# A nanobody against a bacterial thioredoxin-like protein

The target is a bacterial thioredoxin-like fold domain-containing protein: MKEVKVLGTGCAKCKTLVAMVEQAAMRTGTAIDLEKVEDMARIIGYGVMATPALVIEGRVVHSGSLPEAGAIDRLLQES

The starting binder is a nanobody (VHH): QLQLVESGGGLVQPGGSLRLSCEASGFILSSIINGWYRQAPGKQRELVAFILSDGSTDYADSVKGRFTISRDNAKNTVYLQMNSLRPEDTAIYYCATLRRLSPGSTPLYFYWGKGTPVTVSS

The two are predicted to dock like this:
Amino acid sequence: MKEVKVLGTGCAKCKTLVAMVEQAAMRTGTAIDLEKVEDMARIIGYGVMATPALVIEGRVVHSGSLPEAGAIDRLLQES
Amino acid sequence: QLQLVESGGGLVQPGGSLRLSCEASGFILSSIINGWYRQAPGKQRELVAFILSDGSTDYADSVKGRFTISRDNAKNTVYLQMNSLRPEDTAIYYCATLRRLSPGSTPLYFYWGKGTPVTVSS
Repeated sequence: MKEVKVLGTGCAKCKTLVAMVEQAAMRTGTAIDLEKVEDMARIIGYGVMATPALVIEGRVVHSGSLPEAGAIDRLLQES
Repeated sequence: QLQLVESGGGLVQPGGSLRLSCEASGFILSSIINGWYRQAPGKQRELVAFILSDGSTDYADSVKGRFTISRDNAKNTVYLQMNSLRPEDTAIYYCATLRRLSPGSTPLYFYWGKGTPVTVSS
């Protein structure tokens, strides 16, 4: 089960990114541990300069925009 | 007890139509993510369509323009309308949900129906 965090304070792009992760889980048939991180102190701790940001297995993989949908699918399927 | 029960499968000629239904009991479909998957003999299970809690939908490229997913919240049922059916659509069709075990928990798990077979053959 991949650990996924979406960093952001509930903006429209943040909601879209959460949906994109859920869609990737549906496409790949992969159970995920998905958390929305809205606490600013936690977000700053990741060192991102902009939200939304996507964290997979503790690593920031994308920030400041929406990632390509296929990129999320590949990251969920990696061992 | 939590159940997903598919129905509406059967034998149909190429170019025909079928409507699959997935009725849930023991939980509410409108607040979670629902999808249809299919598995042909000797193939891996593949996504066909899904519908998010907000009602937005997406489809596998192979079925776009031919299949439509919808949800009737009053009946707690998800549908798959399959038009212009092809022999390549022959498979067992499964209803599934992606859901949390409890409110506030972060893991999302799949819950699967038993499947309903669809055969497209002349």

Residues are numbered sequentially along each chain, not by an antibody scheme. Every structure and outcome here is computed, and none is a laboratory measurement.

The site comprises a target helix bearing Glu22, Gln23, Ala25, Met26 and Arg27, a loop from Gly29 to Ala31, a strand from Ile32 to Glu35, and the nearby Met1. In the starting design, binder Ile33, Tyr37, Phe50, Leu98 and Phe110 surround target Met26. The binder's CDR3 loop runs alongside the strand, where its Thr106 and Leu108 form backbone-to-backbone hydrogen bonds with target Leu34 and Ile32, respectively. Each variant is built on the running best, initially this design, and compared with it.

## CDR3 along the target strand and loop

Replacing binder residues 106 and 107 together, as Thr106Pro and Pro107Ile, gives a variant that ranks worse. Besides pairing with the strand, Thr106 hydrogen-bonds to target Asp33 and rests against Glu35, while Pro107 lies on target Met1 and Asp33. The variant cannot be placed reliably on the target, so its new contacts are unknown. Removing the hydroxyl and shifting the rigid proline by one position may disturb the pairing, but neither replacement can be singled out.

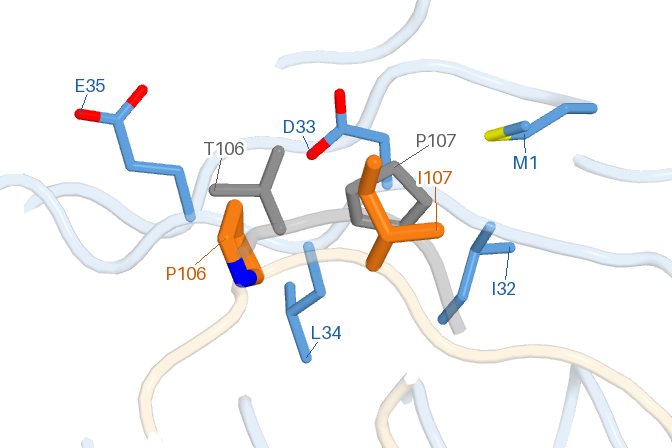
Thr106Pro and Pro107Ile, with old side chains in gray, new ones in orange, and target Met1, Ile32, Asp33, Leu34 and Glu35 in blue. Each close-up shows one of several predicted models, with close polar atoms joined by dashes; the text goes by what most predictions agree on, which may be fewer bonds.

The combination of Arg100Phe and Thr106Asn is predicted to destabilize the complex. Binder Arg100 donates a hydrogen bond to the backbone of target Leu34, which a phenyl ring cannot do. Asparagine remains polar but lacks the beta-branching that suits threonine to an extended chain. Either loss could matter, and no dependable structure emerges to tell them apart.

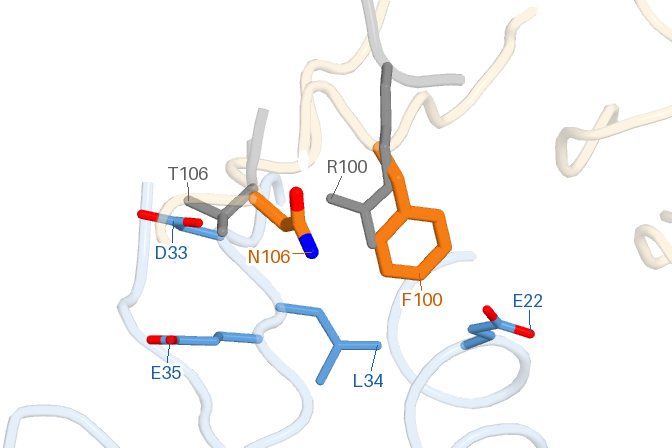
Arg100Phe and Thr106Asn beside target Glu22, Asp33, Leu34 and Glu35.

Leu98Trp with Phe110Met is expected to hurt. Binder Leu98 touches target Met26, and Phe110 covers the end of the helix and the loop at target Ala25, Met26, Gly29 and Thr30. Tryptophan may crowd Met26, or methionine may cover the loop less well, although the variant's binding geometry is too uncertain to show either effect. The starting design remains the running best.

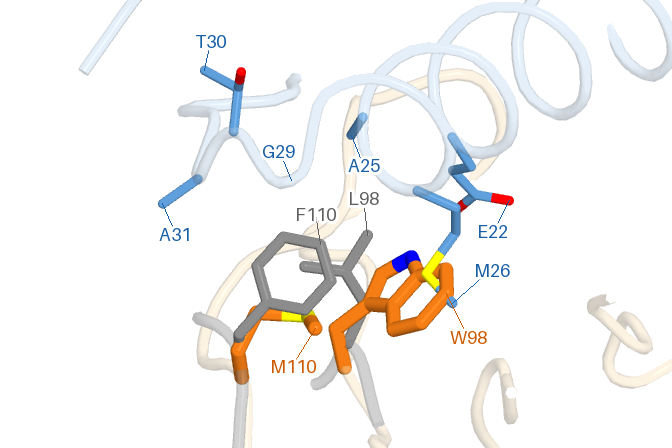
Leu98Trp and Phe110Met, laid onto the earlier design's pose, with target Glu22, Ala25, Met26 and Gly29 to Ala31.

## CDR1 and CDR2 by the target helix

In the binder's CDR1, Ile32Gly ranks better and is carried forward. Neither the isoleucine nor the glycine makes a persistent contact with the target, and the only change elsewhere is that binder Phe110 loses touch with target Ala25. The contacts therefore do not explain the gain. One possibility is that glycine, which allows backbone angles closed to isoleucine, lets CDR1 settle more comfortably.

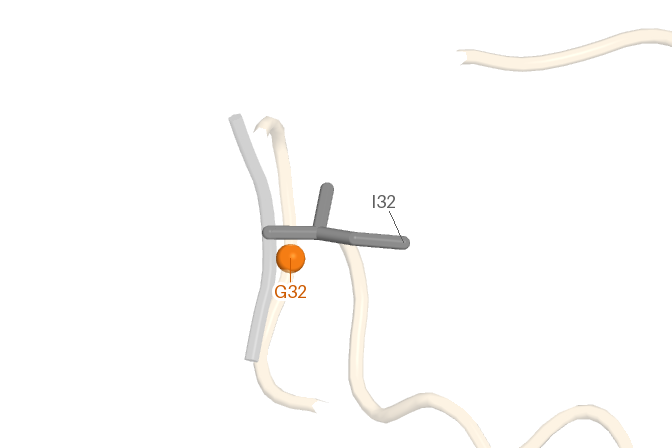
Ile32Gly in the binder, with no target residue near enough to be drawn.

The CDR2 replacement Leu52Thr is expected to enhance affinity, and it joins the running best. Threonine sits against target Gln23 as leucine does, but it is smaller and more polar, which plausibly suits a neighbouring amide. New contacts appear farther away: binder Leu98 reaches target Ala25, and binder Arg100 forms a salt bridge with target Glu22. The benefit may thus come from a small adjustment in how the nanobody sits on the helix.

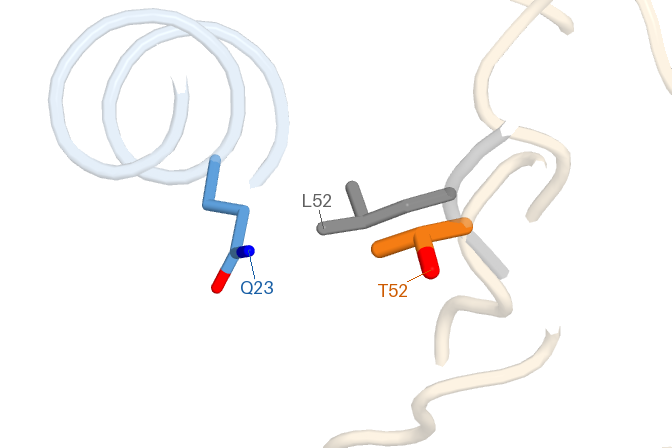
Leu52Thr next to target Gln23.

Nearby, Phe50Ile ranks far worse. In the running best, the ring of binder Phe50 spans target Gln23, Met26 and Arg27, whereas isoleucine reaches only Met26. A shorter side chain that branches close to the backbone seems unable to cover this stretch of helix, hydrophobic though it is.

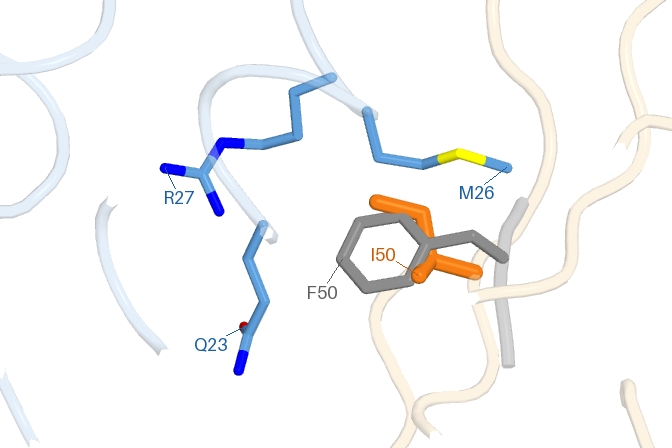
Phe50Ile with target Gln23, Met26 and Arg27.

At the same position, Phe50Leu ranks about level with the running best, which keeps its phenylalanine. Leucine gives up target Arg27 but retains Gln23 and Met26. Leucine and isoleucine have the same composition and differ in where they branch, so the comparison points to shape and to reach toward Gln23. An aromatic ring appears to be dispensable.

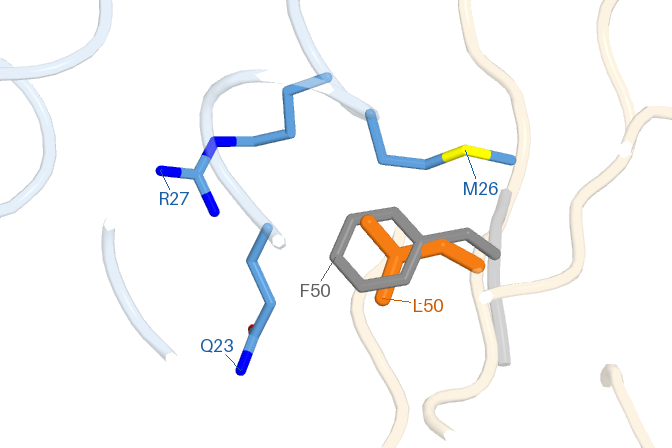
Phe50Leu with target Gln23, Met26 and Arg27.

## The surfaces around target Met1 and Met26

In CDR3, Pro107Asn is predicted to destabilize the complex severely. The binder's proline lies against target Met1 and Asp33, while asparagine only grazes Met1, Ile32 and Asp33. Proline offers a compact nonpolar surface and also restrains the backbone between the residues that pair with the target strand. Asparagine probably sacrifices both advantages.

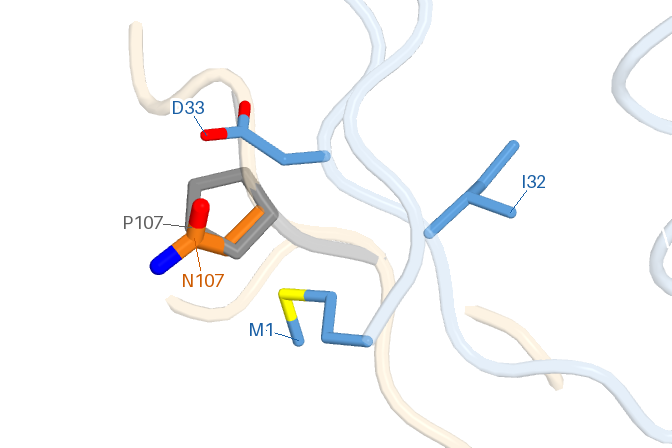
Pro107Asn beside target Met1, Ile32 and Asp33.

A variant carrying Phe50Val and Thr52His ranks far worse. The original binder residues both touch target Gln23, with Phe50 extending to Met26 and Arg27, and the prediction finds no trustworthy arrangement once they are replaced. Valine is beta-branched like isoleucine and smaller still, so it may fall short in the same way. Histidine could also be too bulky at position 52, and the two effects cannot be separated.

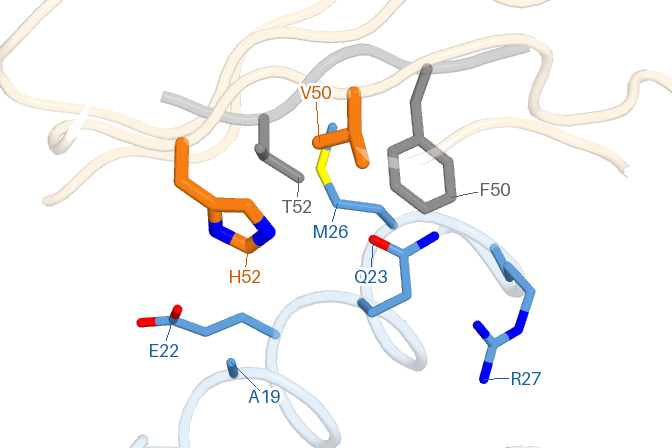
Phe50Val and Thr52His with target Ala19, Glu22, Gln23, Met26 and Arg27.

Gly35Glu, in the binder's CDR1, is expected to reduce affinity sharply. The glycine makes only glancing contact with target Met26, yet with glutamate in its place the modelled complex becomes uncertain. A likely reading is that the absence of a side chain leaves room for the methionine, and that glutamate brings both bulk and charge into a nonpolar space. A position with little contact is not necessarily free to vary.

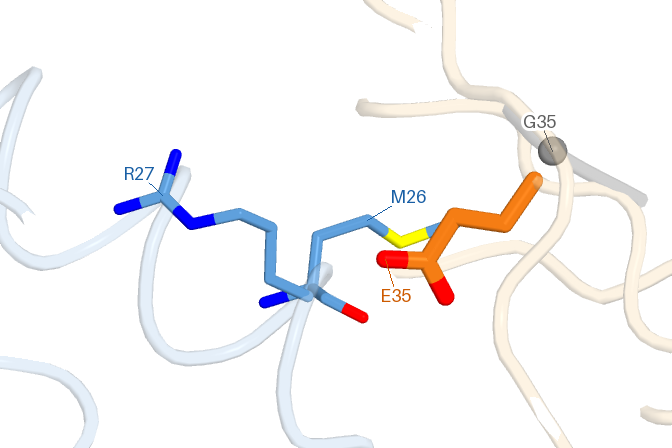
Gly35Glu, laid onto the earlier design's pose, with target Met26 and Arg27.

On its own, Phe110Met is expected to make little difference, and it is not retained. Binder Phe110 now lies across target Met26, Gly29, Thr30 and Ala31. Methionine keeps Met26 and Gly29, which appears to be enough. This tolerance casts suspicion on Leu98Trp in the earlier pair, although the running best has changed in between and tryptophan is never tested alone.

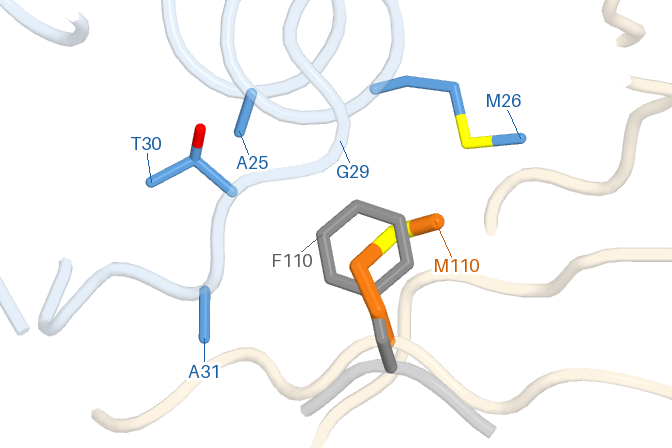
Phe110Met with target Ala25, Met26, Gly29, Thr30 and Ala31.

## Between the target helix and strand

Together, the binder replacements Ile33His and Leu108Arg are predicted to stabilize the complex, and the variant becomes the running best. Ile33 makes only packing contacts, with target Glu22, Gln23 and Met26. Histidine stays against Glu22 and Met26 and adds a hydrogen bond to Glu22. Arg108 preserves leucine's backbone bond to target Ile32 and its contacts with Ile32 and Leu34, while gaining a salt bridge to Glu22 and a hydrogen bond to the Leu34 backbone.

There are losses as well: binder Arg100 gives up its own salt bridge to target Glu22, and binder Tyr37 and Leu98 no longer press against target Met26 and Ala25, respectively. Both new side chains offer the acidic Glu22 a polar partner, so this variant alone cannot show which is responsible for the gain.

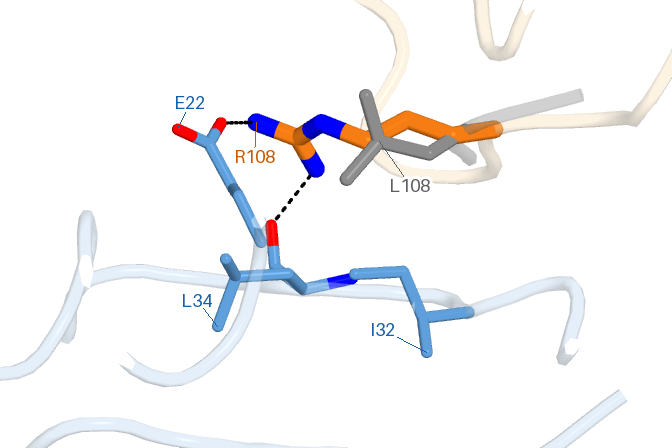
Leu108Arg with target Glu22, Ile32 and Leu34.

In CDR2, Phe50His is expected to hurt greatly. Binder Phe50 rests on target Gln23 and Met26 in the running best, and the histidine variant has no well-defined placement. Histidine is aromatic but considerably more polar than phenylalanine. Set beside the leucine and isoleucine variants, this suggests that position 50 needs both a nonpolar surface and a suitable shape.

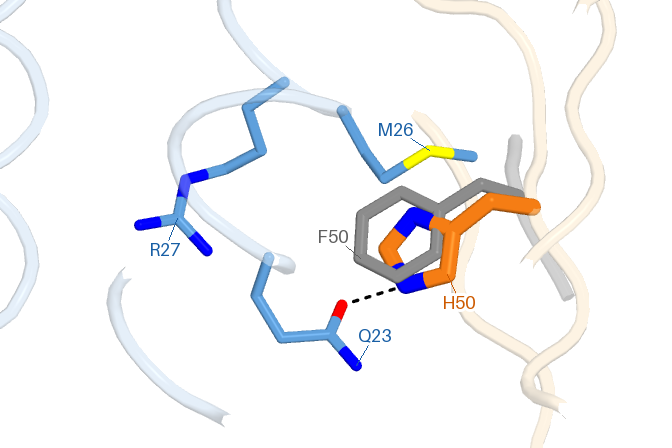
Phe50His with target Gln23, Met26 and Arg27.

Arg108Leu, which restores the binder's original leucine while keeping His33, ranks better and is carried forward. Arginine's salt bridge to target Glu22 and its hydrogen bond to Leu34 disappear, but the backbone pairing with target Ile32 and the packing against Ile32 and Leu34 remain. Elsewhere, binder Thr52 regains target Gln23, and binder Asp58 forms a salt bridge with target Arg27.

Arginine's extra bonds may not repay the cost of stripping water from a long, charged side chain and fixing it beside nonpolar residues. The new running best differs from the earlier Leu52Thr variant only by Ile33His, so the gain from the paired replacements can now be assigned to the histidine.

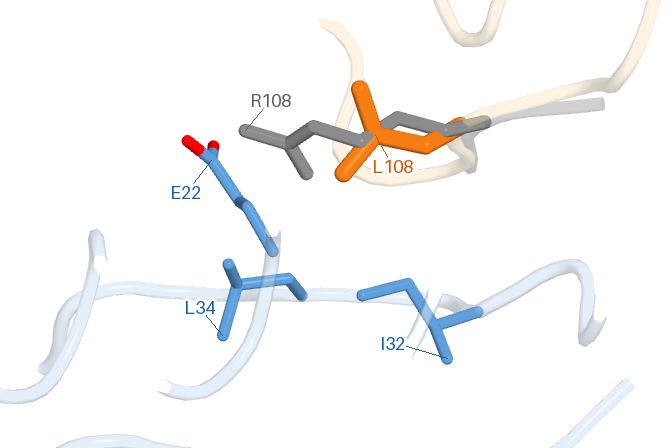
Arg108Leu with target Glu22, Ile32 and Leu34.

At the adjacent position, Pro107His ranks far worse. Histidine keeps proline's contacts with target Met1 and Asp33 and even adds a hydrogen bond to Asp33. On the helix, however, binder His33 no longer lies against target Glu22, and binder Asp58 loses its salt bridge to target Arg27. A larger residue with a freer backbone may shift the whole nanobody, at a cost greater than the local bond is worth.

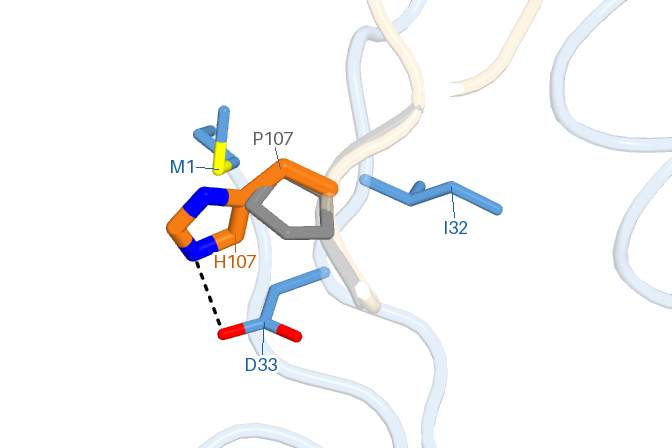
Pro107His beside target Met1, Ile32 and Asp33.

Pro107Ser is expected to reduce affinity. Serine touches target Met1 and hydrogen-bonds to Asp33, but binder Leu108 loses contact with target Leu34, and the salt bridge from binder Asp58 to target Arg27 again disappears. The penalty is milder than with asparagine or histidine, perhaps because serine is small. All three polar replacements fall short, which fits a role for proline's ring in holding CDR3 in shape.

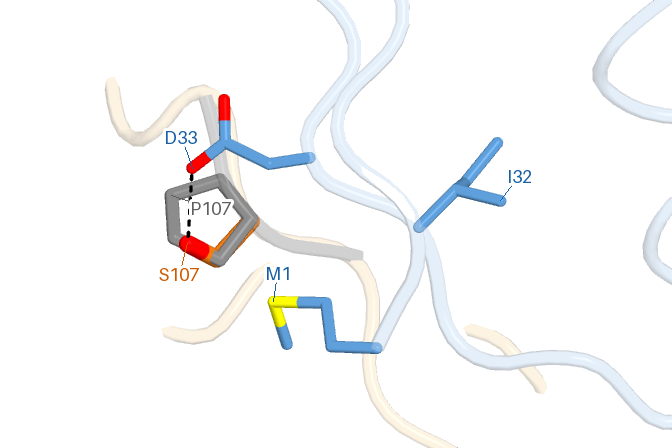
Pro107Ser beside target Met1, Ile32 and Asp33.

## The interface as a whole

The best design overall carries Ile32Gly, Ile33His and Leu52Thr. It ranks far better than the starting design, and its interface is predicted with confidence.

Its sequence is: QLQLVESGGGLVQPGGSLRLSCEASGFILSSGHNGWYRQAPGKQRELVAFITSDGSTDYADSVKGRFTISRDNAKNTVYLQMNSLRPEDTAIYYCATLRRLSPGSTPLYFYWGKGTPVTVSS

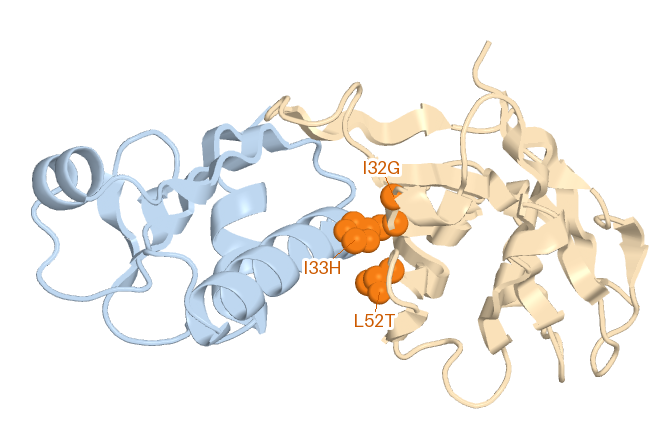
The whole final complex, with the target in pale blue, the binder in pale orange and the side chains that differ from the start as orange spheres.

On the target helix, the predictions favor a binder that gives Met26 a largely nonpolar enclosure with polar partners around its rim. Binder position 50 needs a hydrophobic side chain that also reaches target Gln23, either phenylalanine or leucine, and position 110 accepts phenylalanine or methionine. Gly35 is best left as it is, and probably Leu98 too. At the rim, the favored binder residues are histidine at 33, hydrogen-bonded to target Glu22, and a small threonine at 52, against Gln23. Glycine is preferred to isoleucine at binder position 32, although it has no lasting contact.

Along the target strand, the predictions favor a CDR3 that pairs backbone to backbone through Thr106 and Leu108, with Pro107 between them and the leucine side chain against target Ile32 and Leu34. They disfavor beta-branched or polar residues at binder position 50, glutamate at 35, polar substitutes for Pro107, and arginine in place of Leu108. At positions 107 and 108, an added hydrogen bond or salt bridge appears to be worth less than a well-fitting nonpolar residue.